The target is the tRNA-binding domain of methionine–tRNA ligase from Xanthomonas axonopodis pv. citri.

Target sequence: DFAKLDLRIGKVLACEFVEGSDKLLRFELDAGELGTRQIFSGIRASYREPETLVGRSVVFIANLAPRKMRFGISEGMILSAGFDGGALALLDADSGAQPGMPVR

Starting antibody Fv, numbered sequentially along each chain: VH: EVQLVESGGGLVQPGGSLRLSCAASGFPFSKYFMNWVRQAPGKGLEWVGEILKLPRYVTTHYAESVKGRFTISRDDSKNSLYLQMNSLKTEDTAVYYCARDTGTGIGDSDDYEILGPWGQGTTVTVSS VL: DIVMTQTPLSLSVTPGQPASISCKSSQSLLYGNVFDYLNWVLQKPGQSPQRLIYEASYRVSGVPDRFSGSGSGTDFTLKISRVEAEDVGVYYCMQDYDGYTFGQGTKLEIK

Predicted starting complex, target first:
Amino acid sequence: DFAKLDLRIGKVLACEFVEGSDKLLRFELDAGELGTRQIFSGIRASYREPETLVGRSVVFIANLAPRKMRFGISEGMILSAGFDGGALALLDADSGAQPGMPVR
Amino acid sequence: EVQLVESGGGLVQPGGSLRLSCAASGFPFSKYFMNWVRQAPGKGLEWVGEILKLPRYVTTHYAESVKGRFTISRDDSKNSLYLQMNSLKTEDTAVYYCARDTGTGIGDSDDYEILGPWGQGTTVTVSS
Amino acid sequence: DIVMTQTPLSLSVTPGQPASISCKSSQSLLYGNVFDYLNWVLQKPGQSPQRLIYEASYRVSGVPDRFSGSGSGTDFTLKISRVEAEDVGVYYCMQDYDGYTFGQGTKLEIK
Repeated sequence: DFAKLDLRIGKVLACEFVEGSDKLLRFELDAGELGTRQIFSGIRASYREPETLVGRSVVFIANLAPRKMRFGISEGMILSAGFDGGALALLDADSGAQPGMPVR
Repeated sequence: EVQLVESGGGLVQPGGSLRLSCAASGFPFSKYFMNWVRQAPGKGLEWVGEILKLPRYVTTHYAESVKGRFTISRDDSKNSLYLQMNSLKTEDTAVYYCARDTGTGIGDSDDYEILGPWGQGTTVTVSS
Repeated sequence: DIVMTQTPLSLSVTPGQPASISCKSSQSLLYGNVFDYLNWVLQKPGQSPQRLIYEASYRVSGVPDRFSGSGSGTDFTLKISRVEAEDVGVYYCMQDYDGYTFGQGTKLEIK
């Protein structure tokens, strides 16, 4: 009952607050051969200057079913680390990572 | 003005097959997700399934009660939605509606509407 | 499939009096601690369903403020503070977390 997760590198093309939500950031990722992916992530409390994330490489799950929201369609899930109730941290990739690169 | 017109309903025996159509007009059909919903006589609403179109792929999703027996498809060049129903059972007797879902646009609140507007429905009767 | 269970299944209400409908889901509808995928819809006689409440508690534009939704996770409530004759019909809670599932419906009648 577990799907094999397709983890990929995404390069942040845009990141902004979501109008009408106090919890969501909207990411636009370059996922290489997978194309551009829009992903909504509930990490706003930990990343209050979303424009600073542009150009950064993140890890995301590329093979989830699309998630419909009144804000748009979310096409994946960006991975973050954190303890329960604590601040969340995105996962960085080193300088060799490229958009769409599989994570193994 | 948005219009959805279902057709293809009728009387069919258990185990039989039927294909429903939904003709859409008044909106850019290819930019919207679409659903089939049904209502058995004297019963509540039951979602049948959806077809989602995204830039990279098209996917379908079905209620467990019809999975494996029903297939949703669409032809955007004809502004048409289809429901192929196989292995029909008496409990599939219902009025079947097509319904527009949300558009595929990013963050456009004018396009956000789920399960509406609806067509007038077409009646399927599965009886011996 | 996510199962939605409504209570009561029928209400008979004197005009001007309040009404309350409960809805339970077989699993949490709260996505990422952000919002609940729970809607309330009304099907008036001879009409297509119309949505009243989305994300558990937000009214659709044009819906009178006598309608309010509350709850989160698995337990949700629709309240009508003062029932009017135009409110008759069948009320459904509906999840849109994974596909769609409707509750059994609650028929509201005027006494």

Every structure and outcome described here is a computational prediction, not a measurement.

Q: How does the starting design respond to heavy G116Y with light N33G/Y37R?

A: The candidate ranks worse, so the start remains the working design. In CDR-L1, light R37 keeps the tyrosine's hydrogen bond to the target K68 backbone but loses its packing against target R67, and light G33 drops a backbone bond to target K23. Heavy position 116 makes no lasting contact either way. No edit can be blamed individually.

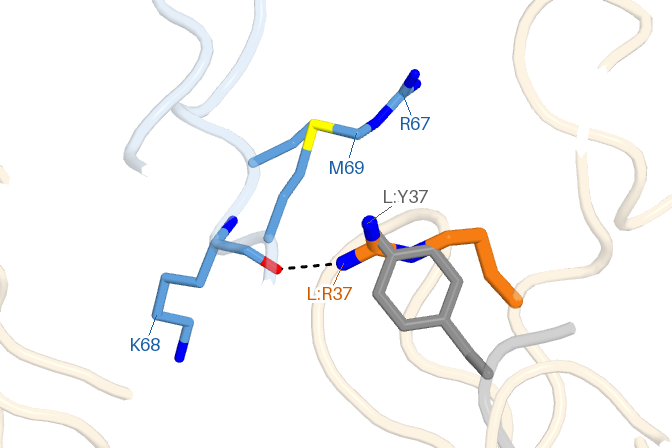
Light Y37R, with the old side chain gray, the new one orange, and target R67, K68 and M69 blue. Only one of the repeated predictions is pictured each time, with dashes for its possible hydrogen bonds; the discussion ignores those that don't recur across predictions.

Q: What does heavy R56T do in CDR-H2?

A: The ranking is essentially unchanged, and the edit is not kept. Arginine lies against target L34 and bonds to its backbone, but sits near the positive target R37. Threonine only grazes target L34, so lost contact and relieved repulsion may cancel.

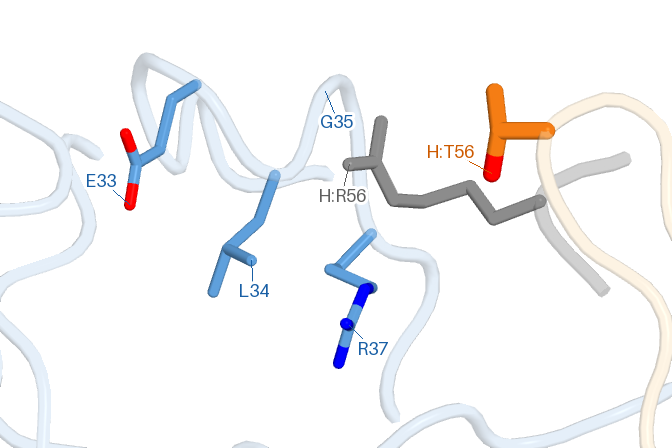
Heavy R56T beside target E33, L34, G35 and R37.

Q: What about heavy R56V with light Y31M/V34S?

A: Binding is predicted to be weaker. Heavy V56 still touches target L34. In CDR-L1, light M31 retains target R67 but loses the ring's contact with target M69, while light S34 scarcely reaches target K23 and L24, which valine covered. Thinner nonpolar packing is a plausible cause, although the edits are not separated.

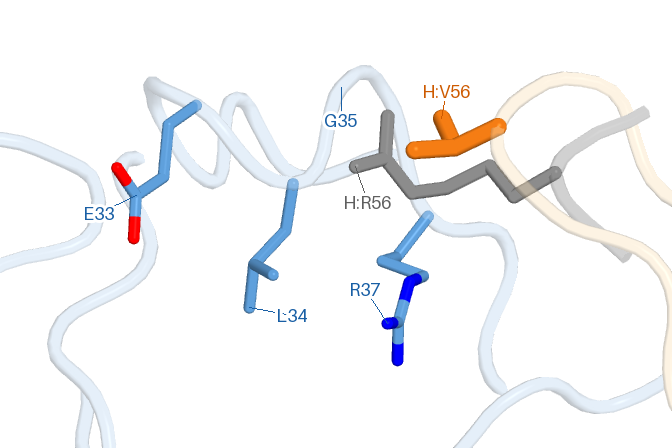
Heavy R56V near target E33, L34, G35 and R37.

Q: How does heavy R56M/I106D with light Y100D fare?

A: It ranks about level and is set aside. Heavy M56 only brushes target E33 and L34, heavy D106 in CDR-H3 gives up packing against target Q38, and light D100 in CDR-L3 loses a hydrogen bond to target K68. New contacts from light F35 to target L24 and F71 may compensate.

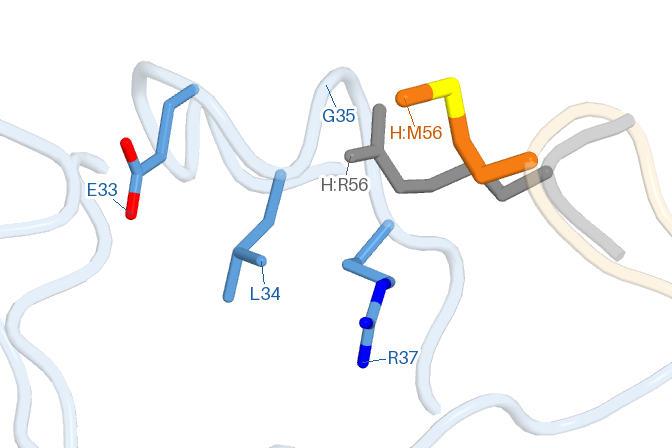
Heavy R56M alongside target E33, L34, G35 and R37.

Q: What follows from heavy F33A with light F35T/Y37Q?

A: The candidate ranks worse. In CDR-H1, alanine loses the contacts of heavy F33 with target K68 and I73. Light T35 hardly reaches target M69, and light Q37 stays against target R67 but loses the bond to the target K68 backbone. The binder also shifts on the target, suggesting that these rings together help seat it.

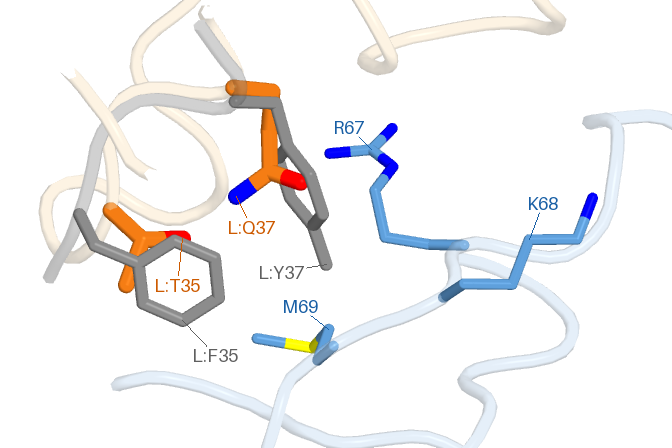
Light F35T/Y37Q with target R67, K68 and M69, the old binder overlaid on the new pose.

Q: Where does heavy G107Y with light Y31W/V34E rank?

A: It ranks better and becomes the working design. Light W31 keeps target R67 and M69 and extends its larger ring to the hydrophobic target L24 and F40. Where valine offered only packing, light E34 hydrogen-bonds to target S21 and the backbone of target D22 and K23. A carboxylate suits such hydroxyl and amide donors, apparently despite the nearby charge of target D22.

Light F35 also gains target L24 and F71, whereas heavy Y107 in CDR-H3 loses glycine's backbone bond to target F71. This candidate alone cannot divide the credit.

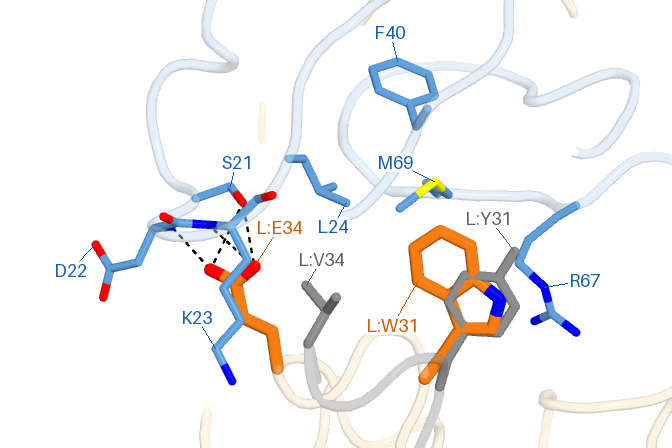
Light Y31W/V34E with target S21, D22, K23, L24, F40, R67 and M69.

Q: What is the effect of heavy L54H with light Y58I?

A: The pair is predicted to bind more weakly. Heavy position 54 in CDR-H2 rests on target P66 with either side chain, and light position 58 in CDR-L2 remains marginal to target R70. These contacts do not explain the decline, though elsewhere heavy Y57 loses a hydrogen bond to target E75.

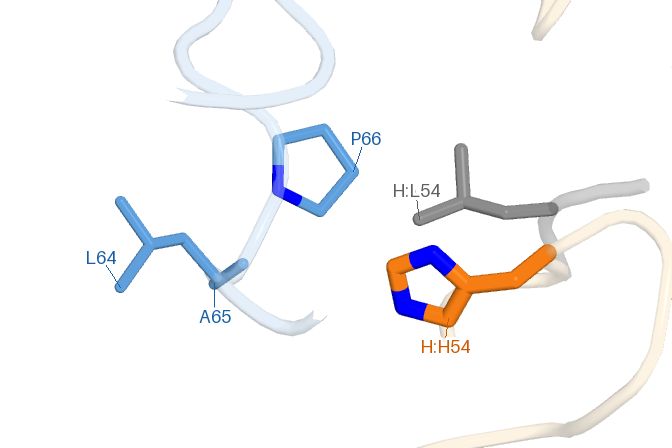
Heavy L54H by target L64, A65 and P66, the old binder overlaid on the new pose.

Q: How does heavy Y107P with light Y97L compare?

A: There is little difference, and neither edit is kept. Heavy P107 settles against target F71, which tyrosine only skimmed. In CDR-L3, light L97 preserves the bond to target R67, which uses the binder's backbone and so need not depend on a ring.

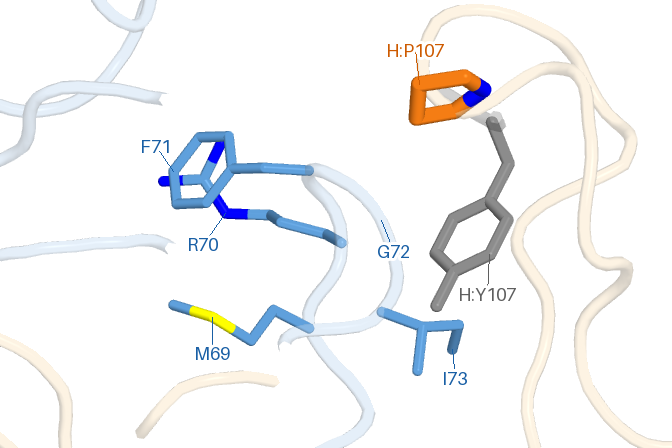
Heavy Y107P beside target M69 through I73.

Q: What happens with heavy Y112A and light F35E?

A: The candidate ranks far worse, and no reliable placement on the target emerges. In the working design, heavy Y112 in CDR-H3 lies against target M69 and R70, while light F35 covers target S21, L24, M69 and F71. Removing both rings and bringing a charge to this largely nonpolar patch probably undermines the interface.

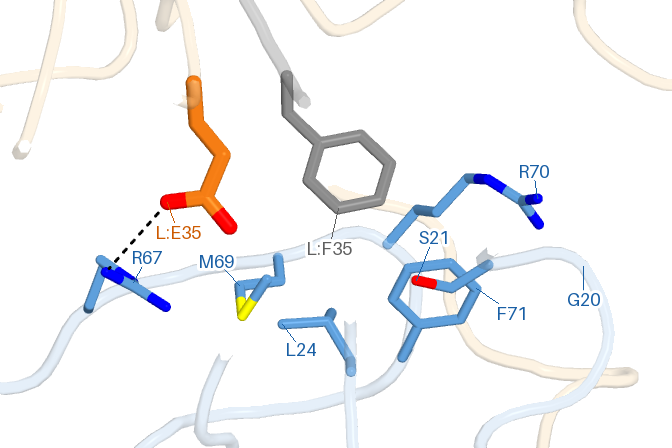
Light F35E with target residues including S21, L24, M69 and F71.

Q: And heavy Y107P with light W31Y/Y37Q?

A: It roughly ties with the working design, which stays. Here light Y31 retains tryptophan's packing partners and adds hydrogen bonds to target S74 and the target F40 backbone. Light Q37 keeps the bond to the target K68 backbone but leaves target R67, and heavy P107 meets target F71 and G72. Gains and losses may balance.

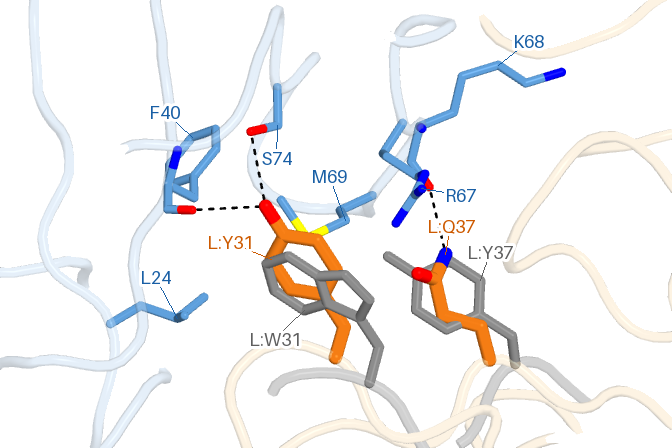
Light W31Y/Y37Q with target L24, F40, R67, K68, M69 and S74.

Q: What does heavy D101W do in CDR-H3?

A: Predicted binding is far weaker. Aspartate both touches target K68 and forms a salt bridge with it, whereas tryptophan keeps only the packing. The lysine's positive tip seems to need its counter-charge, and the bulky ring may also disturb neighbouring residues.

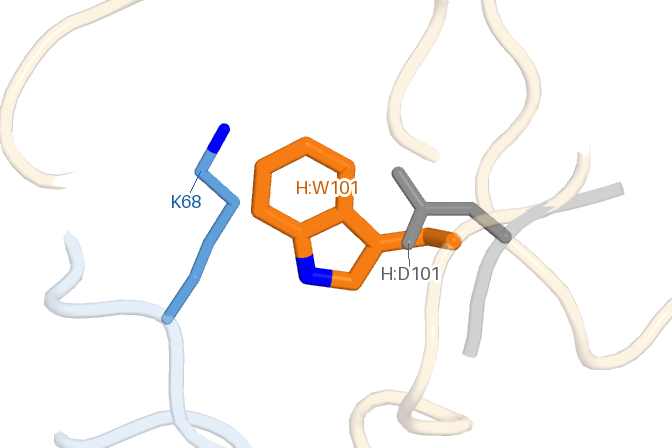
Heavy D101W at target K68, the old binder overlaid on the new pose.

Q: How does heavy Y112Q with light E34V fare?

A: It ranks worse. Heavy Q112 holds on to target R70 but loses target M69. Light V34 returns to packing against target K23 and L24, with no polar side chain to bond to the target loop from S21 to K23. Either loss could be responsible.

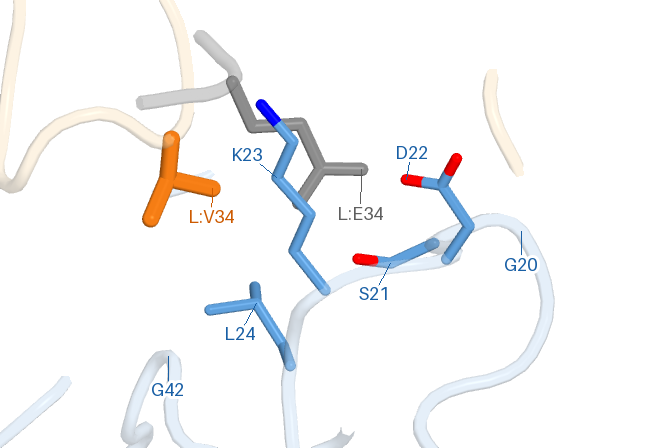
Light E34V near target G20 through L24 and G42.

Q: What does light W31Y do by itself?

A: This candidate is predicted to bind more weakly. Tyrosine keeps target R67 and M69 but loses target L24 and F40, suggesting that tryptophan's reach matters. Tyrosine does cover that patch when accompanied by heavy Y107P and light Y37Q, so its fit appears to depend on its surroundings.

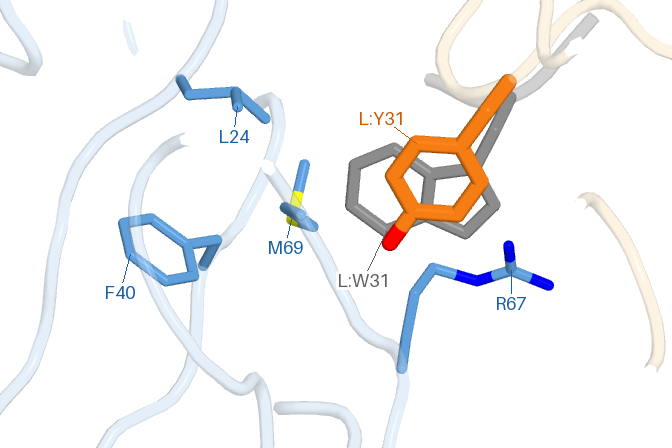
Light W31Y with target L24, F40, R67 and M69.

Q: And light F35T by itself?

A: It ranks far worse. Phenylalanine spans target S21, L24, M69 and F71, while the short, polar threonine makes no persistent contact. With the edit isolated, this ring looks like a central hydrophobic anchor, consistent with the earlier combinations that replace it.

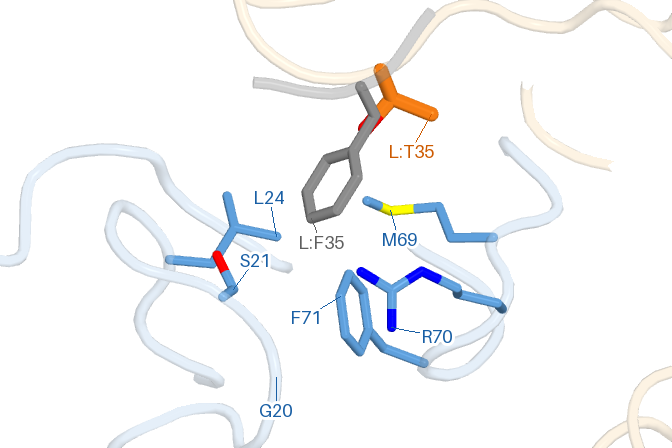
Light F35T with target G20, S21, L24, M69, R70 and F71.

Q: What comes of heavy L52M in CDR-H2?

A: The candidate is predicted to bind more tightly and becomes the working design. Leucine touches target P66; methionine keeps that contact and also reaches target K68. Its longer, unbranched side chain probably adapts better to the proline ring and the lysine's hydrocarbon stem.

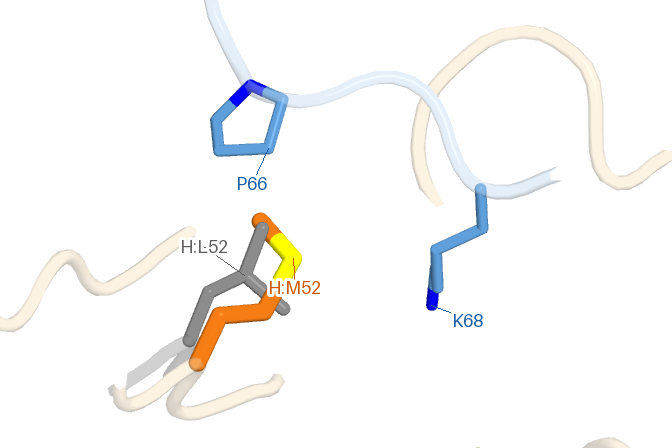
Heavy L52M beside target P66 and K68.

Q: How does light Y97F compare?

A: The ranking holds steady, and tyrosine stays. The bond from the binder's backbone to target R67 survives, as it does with leucine, so the tyrosine hydroxyl appears dispensable.

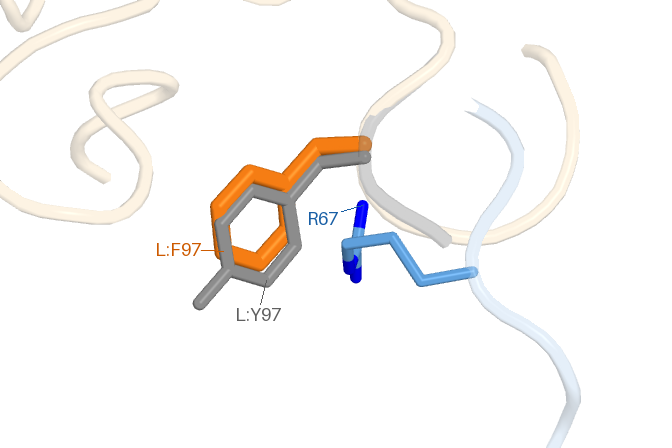
Light Y97F next to target R67.

Q: What is the effect of heavy R56N?

A: It ranks worse. Arginine bonds to the backbone of target E33 and L34 and lies along target L34 and G35. The shorter asparagine bonds to the target T36 backbone instead. Farther away, light W31 loses target L24 and light E34 loses packing against target S21. Since threonine is tolerated here in the starting design, the cost may reflect these wider changes more than a strict need for arginine.

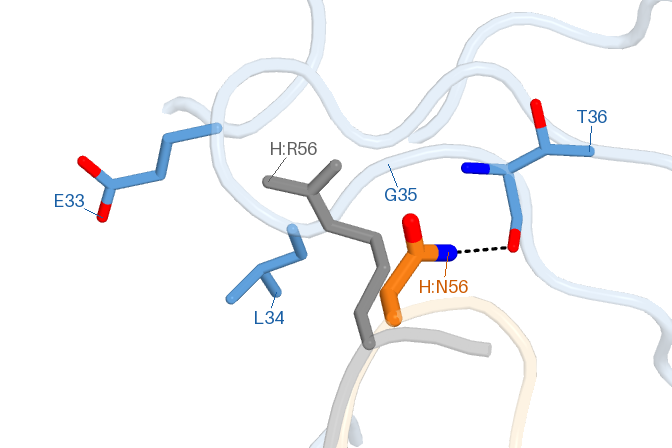
Heavy R56N with target E33, L34, G35 and T36.

Q: Where does heavy T104V with light N33D rank?

A: It ranks slightly better, and both edits enter the working design. Heavy V104 in CDR-H3 grazes target I73 just as threonine does, and light D33 retains the backbone bond to target K23. A negative charge near that lysine might help, but the contacts do not explain the small gain or assign it to either edit.

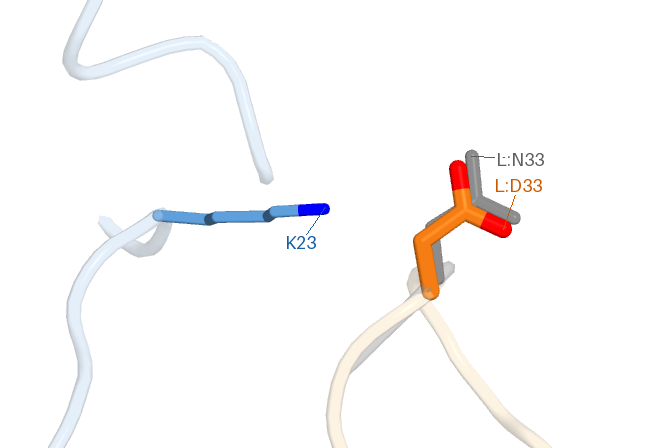
Light N33D next to target K23.

Q: What happens with light E34N?

A: Binding is expected to weaken, so glutamate stays. Asparagine rests against target K23 and L24, much like valine, without the hydrogen bonds to target S21 and the backbone of target D22 and K23. Polarity alone seems insufficient; glutamate's length, charge or both probably matter.

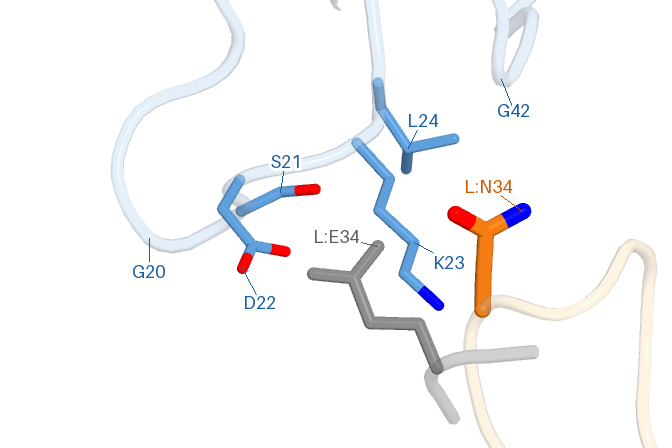
Light E34N near target G20 through L24 and G42.

The best design overall carries heavy L52M/T104V/G107Y and light Y31W/N33D/V34E. It ranks far better than the start, and its interface is predicted with confidence.

Final sequence: VH: EVQLVESGGGLVQPGGSLRLSCAASGFPFSKYFMNWVRQAPGKGLEWVGEIMKLPRYVTTHYAESVKGRFTISRDDSKNSLYLQMNSLKTEDTAVYYCARDTGVGIYDSDDYEILGPWGQGTTVTVSS VL: DIVMTQTPLSLSVTPGQPASISCKSSQSLLWGDEFDYLNWVLQKPGQSPQRLIYEASYRVSGVPDRFSGSGSGTDFTLKISRVEAEDVGVYYCMQDYDGYTFGQGTKLEIK

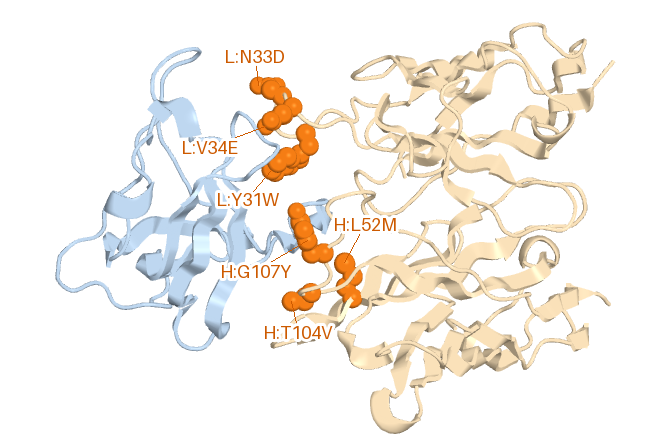
The whole final complex, with the target pale blue, the binder pale orange, and side chains that differ from the start as orange spheres.

Against this target, the predictions favor aromatic cover for target L24, M69 and F71, supplied above all by light F35 and supported by light W31. Heavy Y112 probably contributes too, though it is changed only in combinations. They also favor acidic partners for target K68, which pairs with heavy D101 and the untested heavy E50, and glutamate at light position 34 to bond with the target loop from S21 to K23. Beside target P66, a flexible methionine is preferred to leucine at heavy position 52.

Light position 97, which bonds through its backbone, tolerates other hydrophobic side chains. The predictions argue against small or charged replacements for light F35, a bulky neutral ring in place of heavy D101, valine or asparagine in place of light E34, and asparagine at heavy position 56.